# Substitutions in a nanobody against a Cronobacter gp18 domain protein

The target is the cyanophage baseplate Pam3 plug gp18 domain-containing protein from Cronobacter.

Target sequence: MGNYEIPLTPDNQHFSIDLNGSTYQLRLIWRDGAWIMDIEDTAGQRRLNGLPLLPGVDLLAQHSHLAFGFALRVVSDDGAPPGENTLGITSRLYVLTEPL

Starting nanobody, numbered sequentially along its chain: QVQLQESGGGLVQAGGSLRLSCTTSGFTFSEHNMSWFRQAPGEEREFVGAISRFGNVKYYADSVKGRFTISRDNAKNTFYLQMNSLKTEDTAVYYCAAFRDPDRLSKDEEYLAYWGQGTQVTVSS

Here is the predicted structure of the unmutated complex.
């Protein structure tokens, strides 16, 4: 299983990432004191909105029925959720994947 | 000694396609994530895309998404940039680079340990 940082900045952002042969759109927005992530595959078949970035959990754990095939985890140096200015710096998002 | 050598650059009309190759030696290619960067004259070098060491995680700069595809062949110690629907704005020297850490996929040049010499891509209108 591969563990890879998804490169984020402490800015509202929207970008594409290819994971295990599928393309996903990720959107990160600072809202109400938290970083919130939306994820959607480009075929439009799997979409999750409003996922708060929380350390210590797989962000997709309660959505296993969508069968993404990877996990998303936040790791923060201080163990706290990412702050407005720490995303991609001391609070980083990782994808855990199987090798192809 | 570590070597990264880009090839496949050249002159192409807008709307055309090119495929760049980065042939590597002197390090264990299959254990390194890889990246393409580009630099137009008078501009700062900019991120184009990155690929994980297993080839299963890829991401791209917004300016190239949907038009460029990065891939790698670990058996041949080579990785590639397929460029489609080229625009004059894509004119630049294209560089391949290797990450130091196996878990790092970053847009930031500071995480890149090895760089190629670059290959020129020129897109005419």
């Amino acid at each position: 299983m591969g563990n890879y940082e998804i490169p984020l900045t402490p800015d509202n952002q929207h970008f594409s990432i290819d994971l295990n042969g599928s393309t996903y759109q990720l959107r990160l927005i600072w809202r109400d004191g938290a970083w919130i992530m939306d994820i959607e595959d480009t075929a439009g078949q799997r979409r999750l909105n409003g996922l708060p970035l929380l350390p210590g959990v797989d962000l997709l754990a309660q959505h296993s029925h969508l069968a993404f095939g990877f996990a998303l985890r936040v790791v923060s140096d201080d163990g706290a959720p990412p702050g407005e200015n720490t995303l991609g710096i001391t609070s980083r998002l990782y994808v855990l994947t199987e090798p192809l | 000694q570590v070597q990264l050598q880009e090839s496949g650059g050249g002159l192409v009309q807008a709307g055309g396609s090119l495929r760049l190759s980065c042939t590597t030696s002197g390090f264990t290619f299959s254990e390194h994530n890889m990246s393409w960067f580009r630099q137009a004259p008078g501009e700062e070098r900019e991120f184009v895309g990155a690929i994980s060491r297993f080839g299963n995680v890829k991401y791209y700069a917004d300016s190239v998404k949907g038009r460029f595809t990065i891939s790698r062949d670990n058996a041949k110690n080579t990785f590639y940039l397929q460029m489609n629907s080229l625009k004059t704005e894509d004119t630049a020297v294209y560089y391949c680079a290797a990450f130091r850490d196996p878990d790092r996929l970053s847009k930031d040049e500071e995480y890149l340990a090895y760089w190629g010499q670059g290959t020129q891509v020129t897109v005419s209108s």

All structures and binding outcomes here are computed rather than measured.

## Target Y4 and nearby hydrophobic residues

Say we engineer R53S/R100K/Y111D into the binder. Gain, loss, or no real change in binding? A predicted gain, so this becomes the parent, the best design so far and the base for further rounds. In CDR2, R53 only grazes target Y4, whereas the smaller S53 hydrogen-bonds to it. Binder positions 100 and 111 make no lasting target contact before or after. The new bond may explain the gain, but no substitution is tested alone.

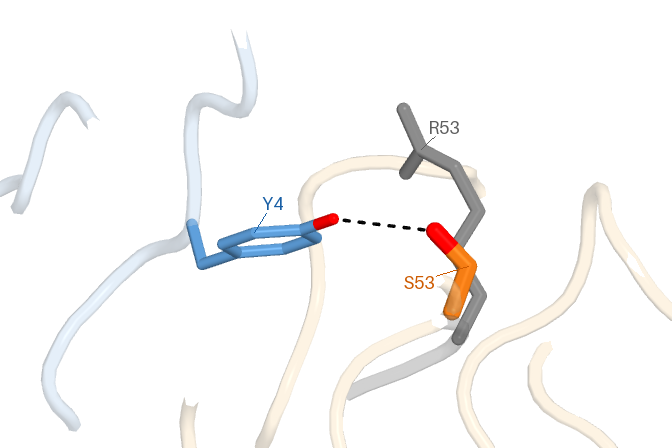
R53S is shown beside target Y4, with the old side chain gray, the new one orange and the target blue. Throughout, dashed lines are the polar contacts of just the one model drawn; the text follows the consensus of the predictions, so the two can differ.

Does V57I/D103R help or hurt? It hurts predicted binding badly, and the parent stays. Binder V57 nestles against target Y4, I17 and L19, while binder D103 pairs backbones with target E5. Isoleucine may crowd the first site, or the charge reversal may disturb the second. The variant has no reliable modelled placement, so its contacts cannot settle this.

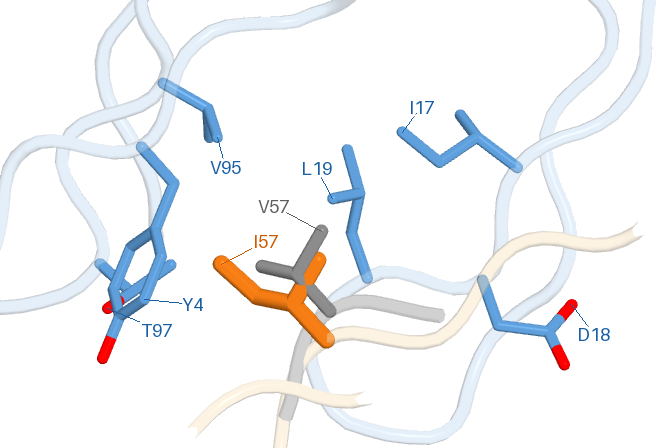
V57I is shown among target Y4, I17, L19 and V95.

Good or bad for binding: S53R/V57I/D103N? Very bad, by prediction, and the variant is dropped. No dependable complex emerges. Restoring arginine removes the serine that bonds to target Y4, while asparagine could in principle keep the backbone bond to target E5. V57I now appears in both losses, which suggests, without proving, that its extra carbon fits poorly.

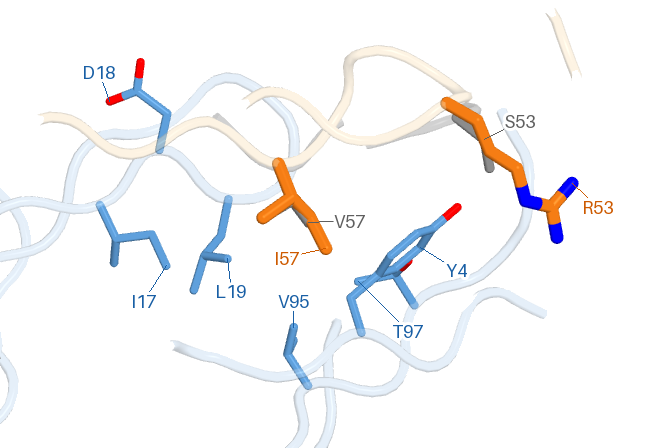
V57I and S53R are shown with target Y4, I17 and L19.

## Polar contacts at target N20, T97 and E5

Say we introduce S52T/N56S. Gain, loss, or no real change? A large predicted loss, leaving the parent in place and the variant's contacts uncertain. Binder S52 rests against target Y4, and binder N56 hydrogen-bonds to target N20 and T97. Threonine's added methyl may crowd the ring, or serine may fall short of asparagine's partners.

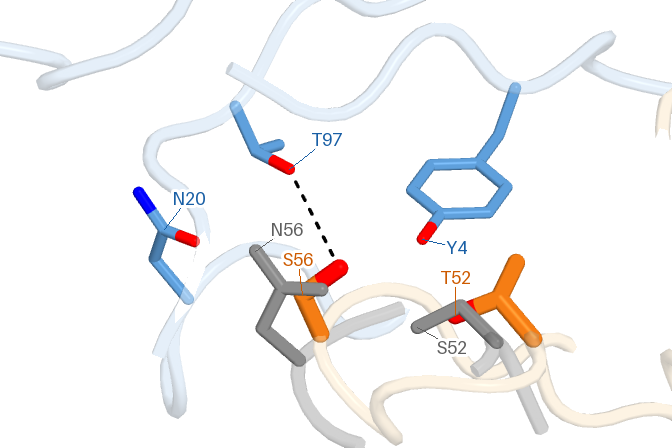
N56S and S52T are shown with target Y4, N20 and T97.

Does N33I/N56D/R104L help or hurt? It is predicted to hurt greatly and is not kept. In the parent, N33 of CDR1 lies against target Y4, and R104 of CDR3 forms a salt bridge with target E5. Leucine cannot make that bridge, and aspartate at 56 lacks the amide donor available to target N20 and T97. With no trustworthy model, any of the three could be responsible.

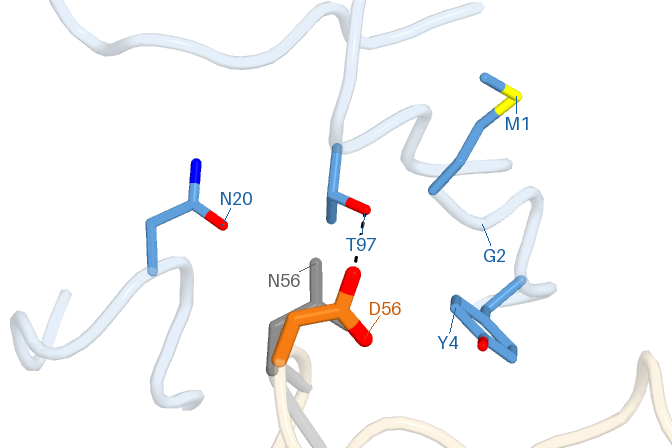
N56D is shown near target Y4, N20 and T97.

Good or bad for binding: F54I/D103G/R104L? Very bad in the computation, so the parent stands. Binder F54 contacts target P99 and bonds through its backbone to target Y4. The variant cannot be placed reliably, but isoleucine reshapes that packing, glycine may loosen the backbone paired with target E5, and leucine again removes the bridging charge.

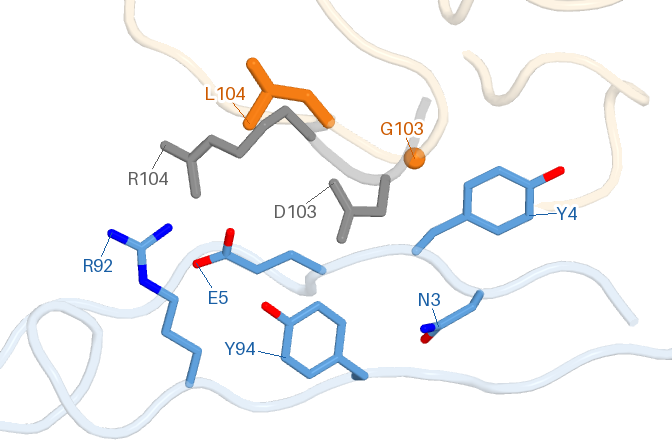
D103G and R104L are overlaid on the parent's pose near target N3, E5 and R92.

Say we make Y59V/R104L. Gain, loss, or no real change? A large computed loss, and neither substitution is retained. Binder Y59 lies across target P7 and I17, which valine is probably too short to span. The variant's contacts are unresolved, but another loss involving R104L points toward a need for the bridge to target E5.

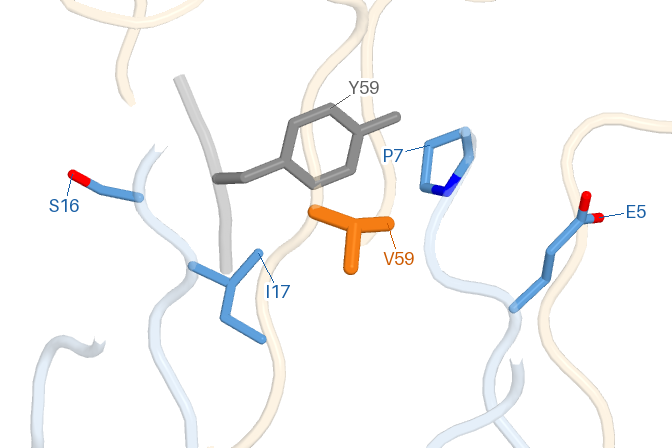
Y59V is shown with target P7, S16 and I17.

## CDR2 and CDR3 around target Y4

Does S52Y/D103L/R104I help or hurt? It sharply hurts expected binding, and the parent is unchanged. Tyrosine adds a bulky ring where serine meets target Y4, and two hydrophobic side chains replace the charged pair beside target E5. Crowding and a missing salt bridge are both plausible, though no credible complex confirms them.

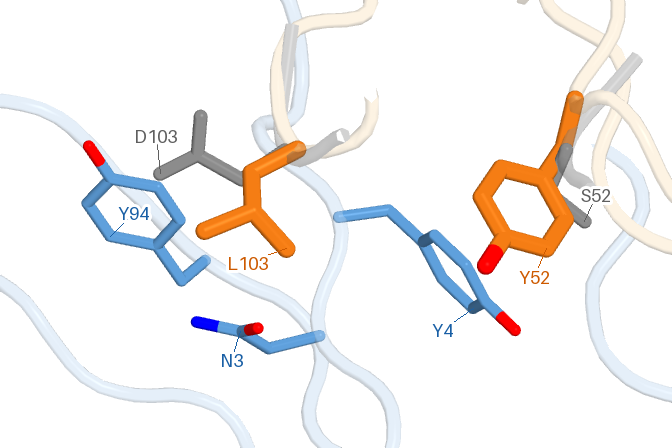
D103L and S52Y are shown with target N3, Y4 and Y94.

Good or bad for binding: S52P/K58Y/L105H? Predicted to be very bad, so it is set aside. Binder K58 pairs backbones with target D18 and leans against it, while binder L105 only brushes target Y4, E5 and P7. The variant's position is uncertain. Proline may distort CDR2, and tyrosine removes a positive charge beside an acidic target residue.

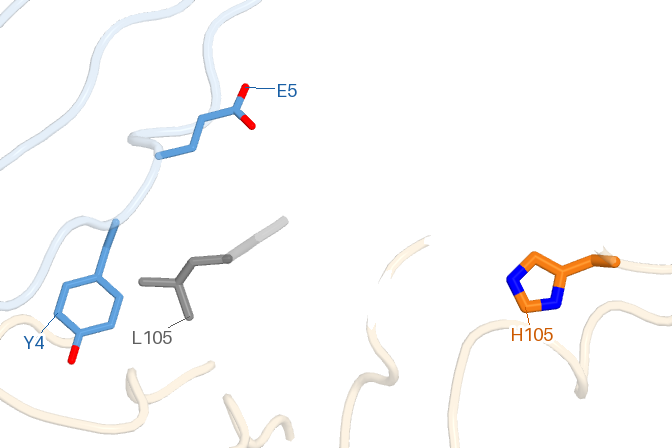
L105H is overlaid on the parent's pose beside target Y4 and E5.

Say we engineer in F54L/R104Y. Gain, loss, or no real change? A large predicted loss, and the parent remains. Leucine keeps a hydrophobic group near target P99, but tyrosine cannot offer target E5 a positive charge. That makes R104Y the likelier cause on chemical grounds, with no firm structure to check against.

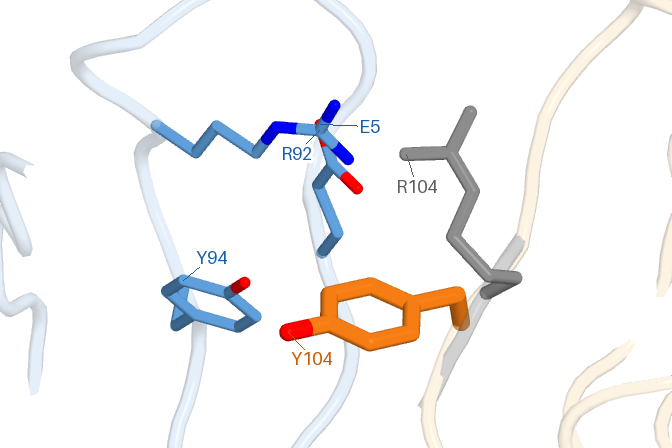
R104Y is overlaid on the parent's pose near target E5, R92 and Y94.

Does V57I/K100R help or hurt? It hurts modelled binding severely and is discarded. No convincing arrangement results. Binder K100 has no persistent target contact, so suspicion again falls on isoleucine against target Y4, I17 and L19. An indirect effect of position 100 on CDR3 remains possible.

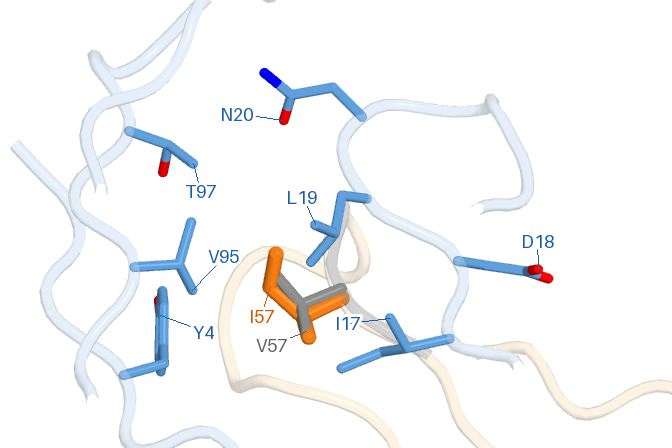
V57I is shown with target Y4, I17, L19 and T97.

Good or bad for binding: S52Y/N56L/D103H? Very bad, as computed, and the parent carries on. Leucine cannot reproduce the side-chain hydrogen bonds of binder N56 to target N20 and T97. Tyrosine may crowd target Y4, and histidine adds bulk near target E5. Without a reliable model, these effects cannot be separated.

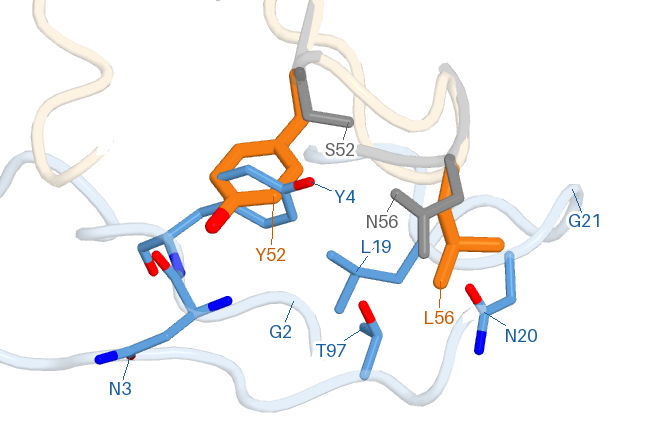
N56L and S52Y are overlaid on the parent's pose near target Y4, N20 and T97.

## The target's N-terminal strand and C-terminal tail

Say we introduce F54L/D103N. Gain, loss, or no real change? A predicted gain, and this becomes the parent. Binder N103 keeps the backbone pairing with target E5 and adds a hydrogen bond to the backbone of target N3, plausibly because its amide can donate where aspartate cannot. Binder L54 keeps the backbone bond to target Y4 but loses the packing against target P99 in this model.

Neither substitution earns sole credit. Both appear in earlier losses, which now look more likely to stem from their companions, R104Y and S53R/V57I.

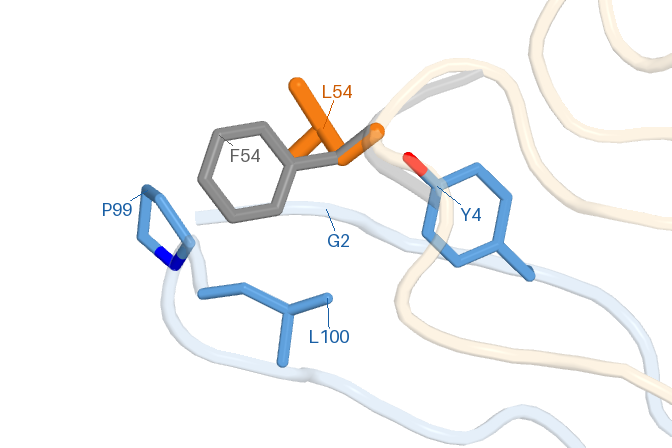
F54L is shown with target Y4, P99 and L100.

Does N56T/E109P help or hurt? It helps predicted binding, and both substitutions pass into the new parent. Binder T56 retains the backbone pairing with target N20, a hydrogen bond to target T97 and contact with target L100. It trades asparagine's other bonds, to target N20 and E98, for packing against target T97 and P99, where its methyl may suit the surface. Binder L54 also now presses against target Y4. Binder position 109 has no lasting contact either way, though proline could contribute by stiffening CDR3.

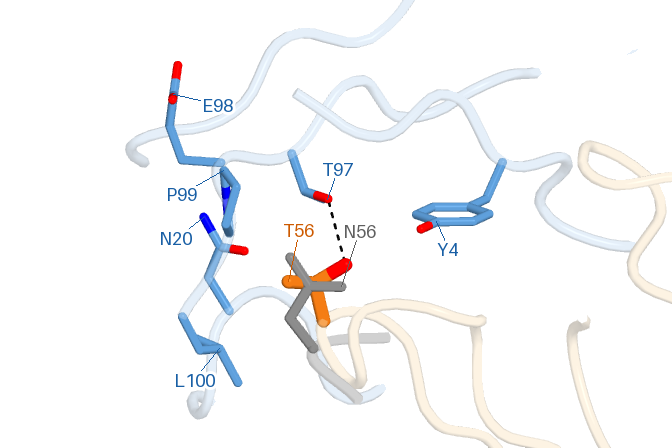
N56T is shown with target N20, T97, P99 and L100.

Good or bad for binding: T56N/N103Y/L105F? Bad, by prediction, so the parent is kept. Binder N56 regains its extra bond to target N20 but gives up packing against target P99 and L100. Binder Y103 still pairs with target E5, yet rests against target N3 instead of bonding to it. Binder F105 contacts target E5 and P7, where leucine contacts target Y4. The new contacts apparently fail to repay those lost.

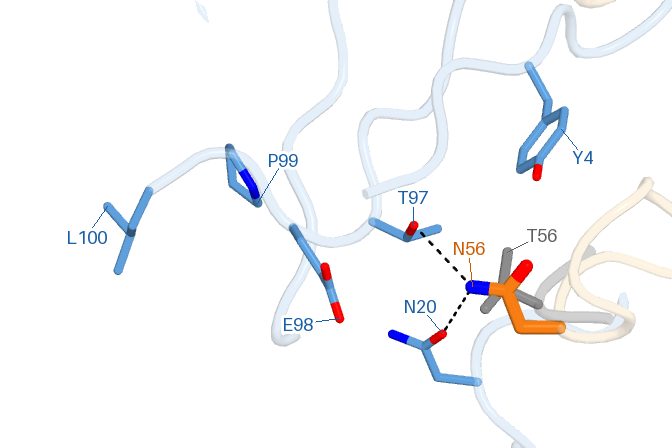
T56N is shown with target N20, T97, P99 and L100.

Say we make L54H/V57S/R104Y. Gain, loss, or no real change? A large predicted loss, and the parent holds. The variant has no well-defined placement. Histidine brings polarity to target Y4 and P99, serine probably underfills the space by target I17 and L19, and tyrosine forfeits the salt bridge to target E5.

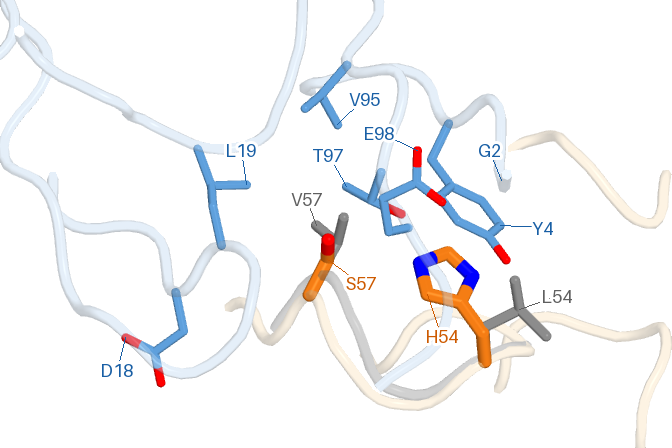
V57S and L54H are overlaid on the parent's pose near target Y4, L19 and T97.

## The whole interface

The best design carries R53S/F54L/N56T/R100K/D103N/E109P/Y111D. It is predicted to bind far better than the start, and its interface is modelled with confidence.

Final sequence: QVQLQESGGGLVQAGGSLRLSCTTSGFTFSEHNMSWFRQAPGEEREFVGAISSLGTVKYYADSVKGRFTISRDNAKNTFYLQMNSLKTEDTAVYYCAAFKDPNRLSKDPEDLAYWGQGTQVTVSS

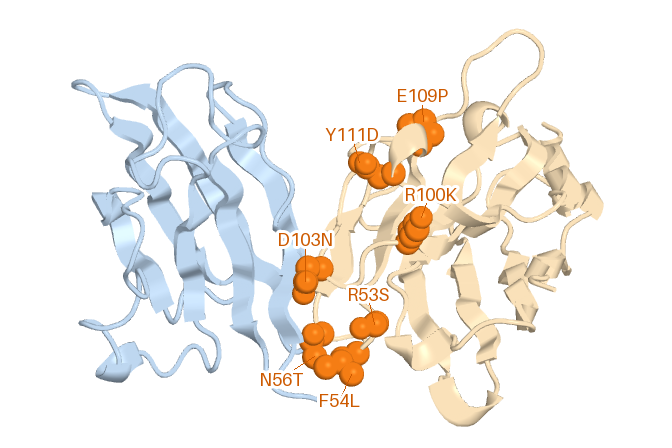
The final complex is shown with the target pale blue, the binder pale orange and the side chains that differ from the start as orange spheres.

The predictions favor a binder that surrounds target Y4 with small polar residues (N33, S52 and the hydrogen-bonding S53) and aliphatic ones (L54, V57 and L105). Binder positions 56, 58 and 103 pair backbones with target N20, D18 and E5, respectively. The favored side chains are threonine at 56, which both bonds and packs, and asparagine at 103, which reaches the backbone of target N3. Binder Y59 supplies a ring against target P7, and binder R104 a positive charge for target E5, despite the like charge of target R92 nearby.

The predictions disfavor replacing binder S52 with anything larger, exchanging V57 for isoleucine or serine, and removing the charge of R104. Every round that does one of these brings a large predicted loss, though always alongside other substitutions, so each warning remains an inference.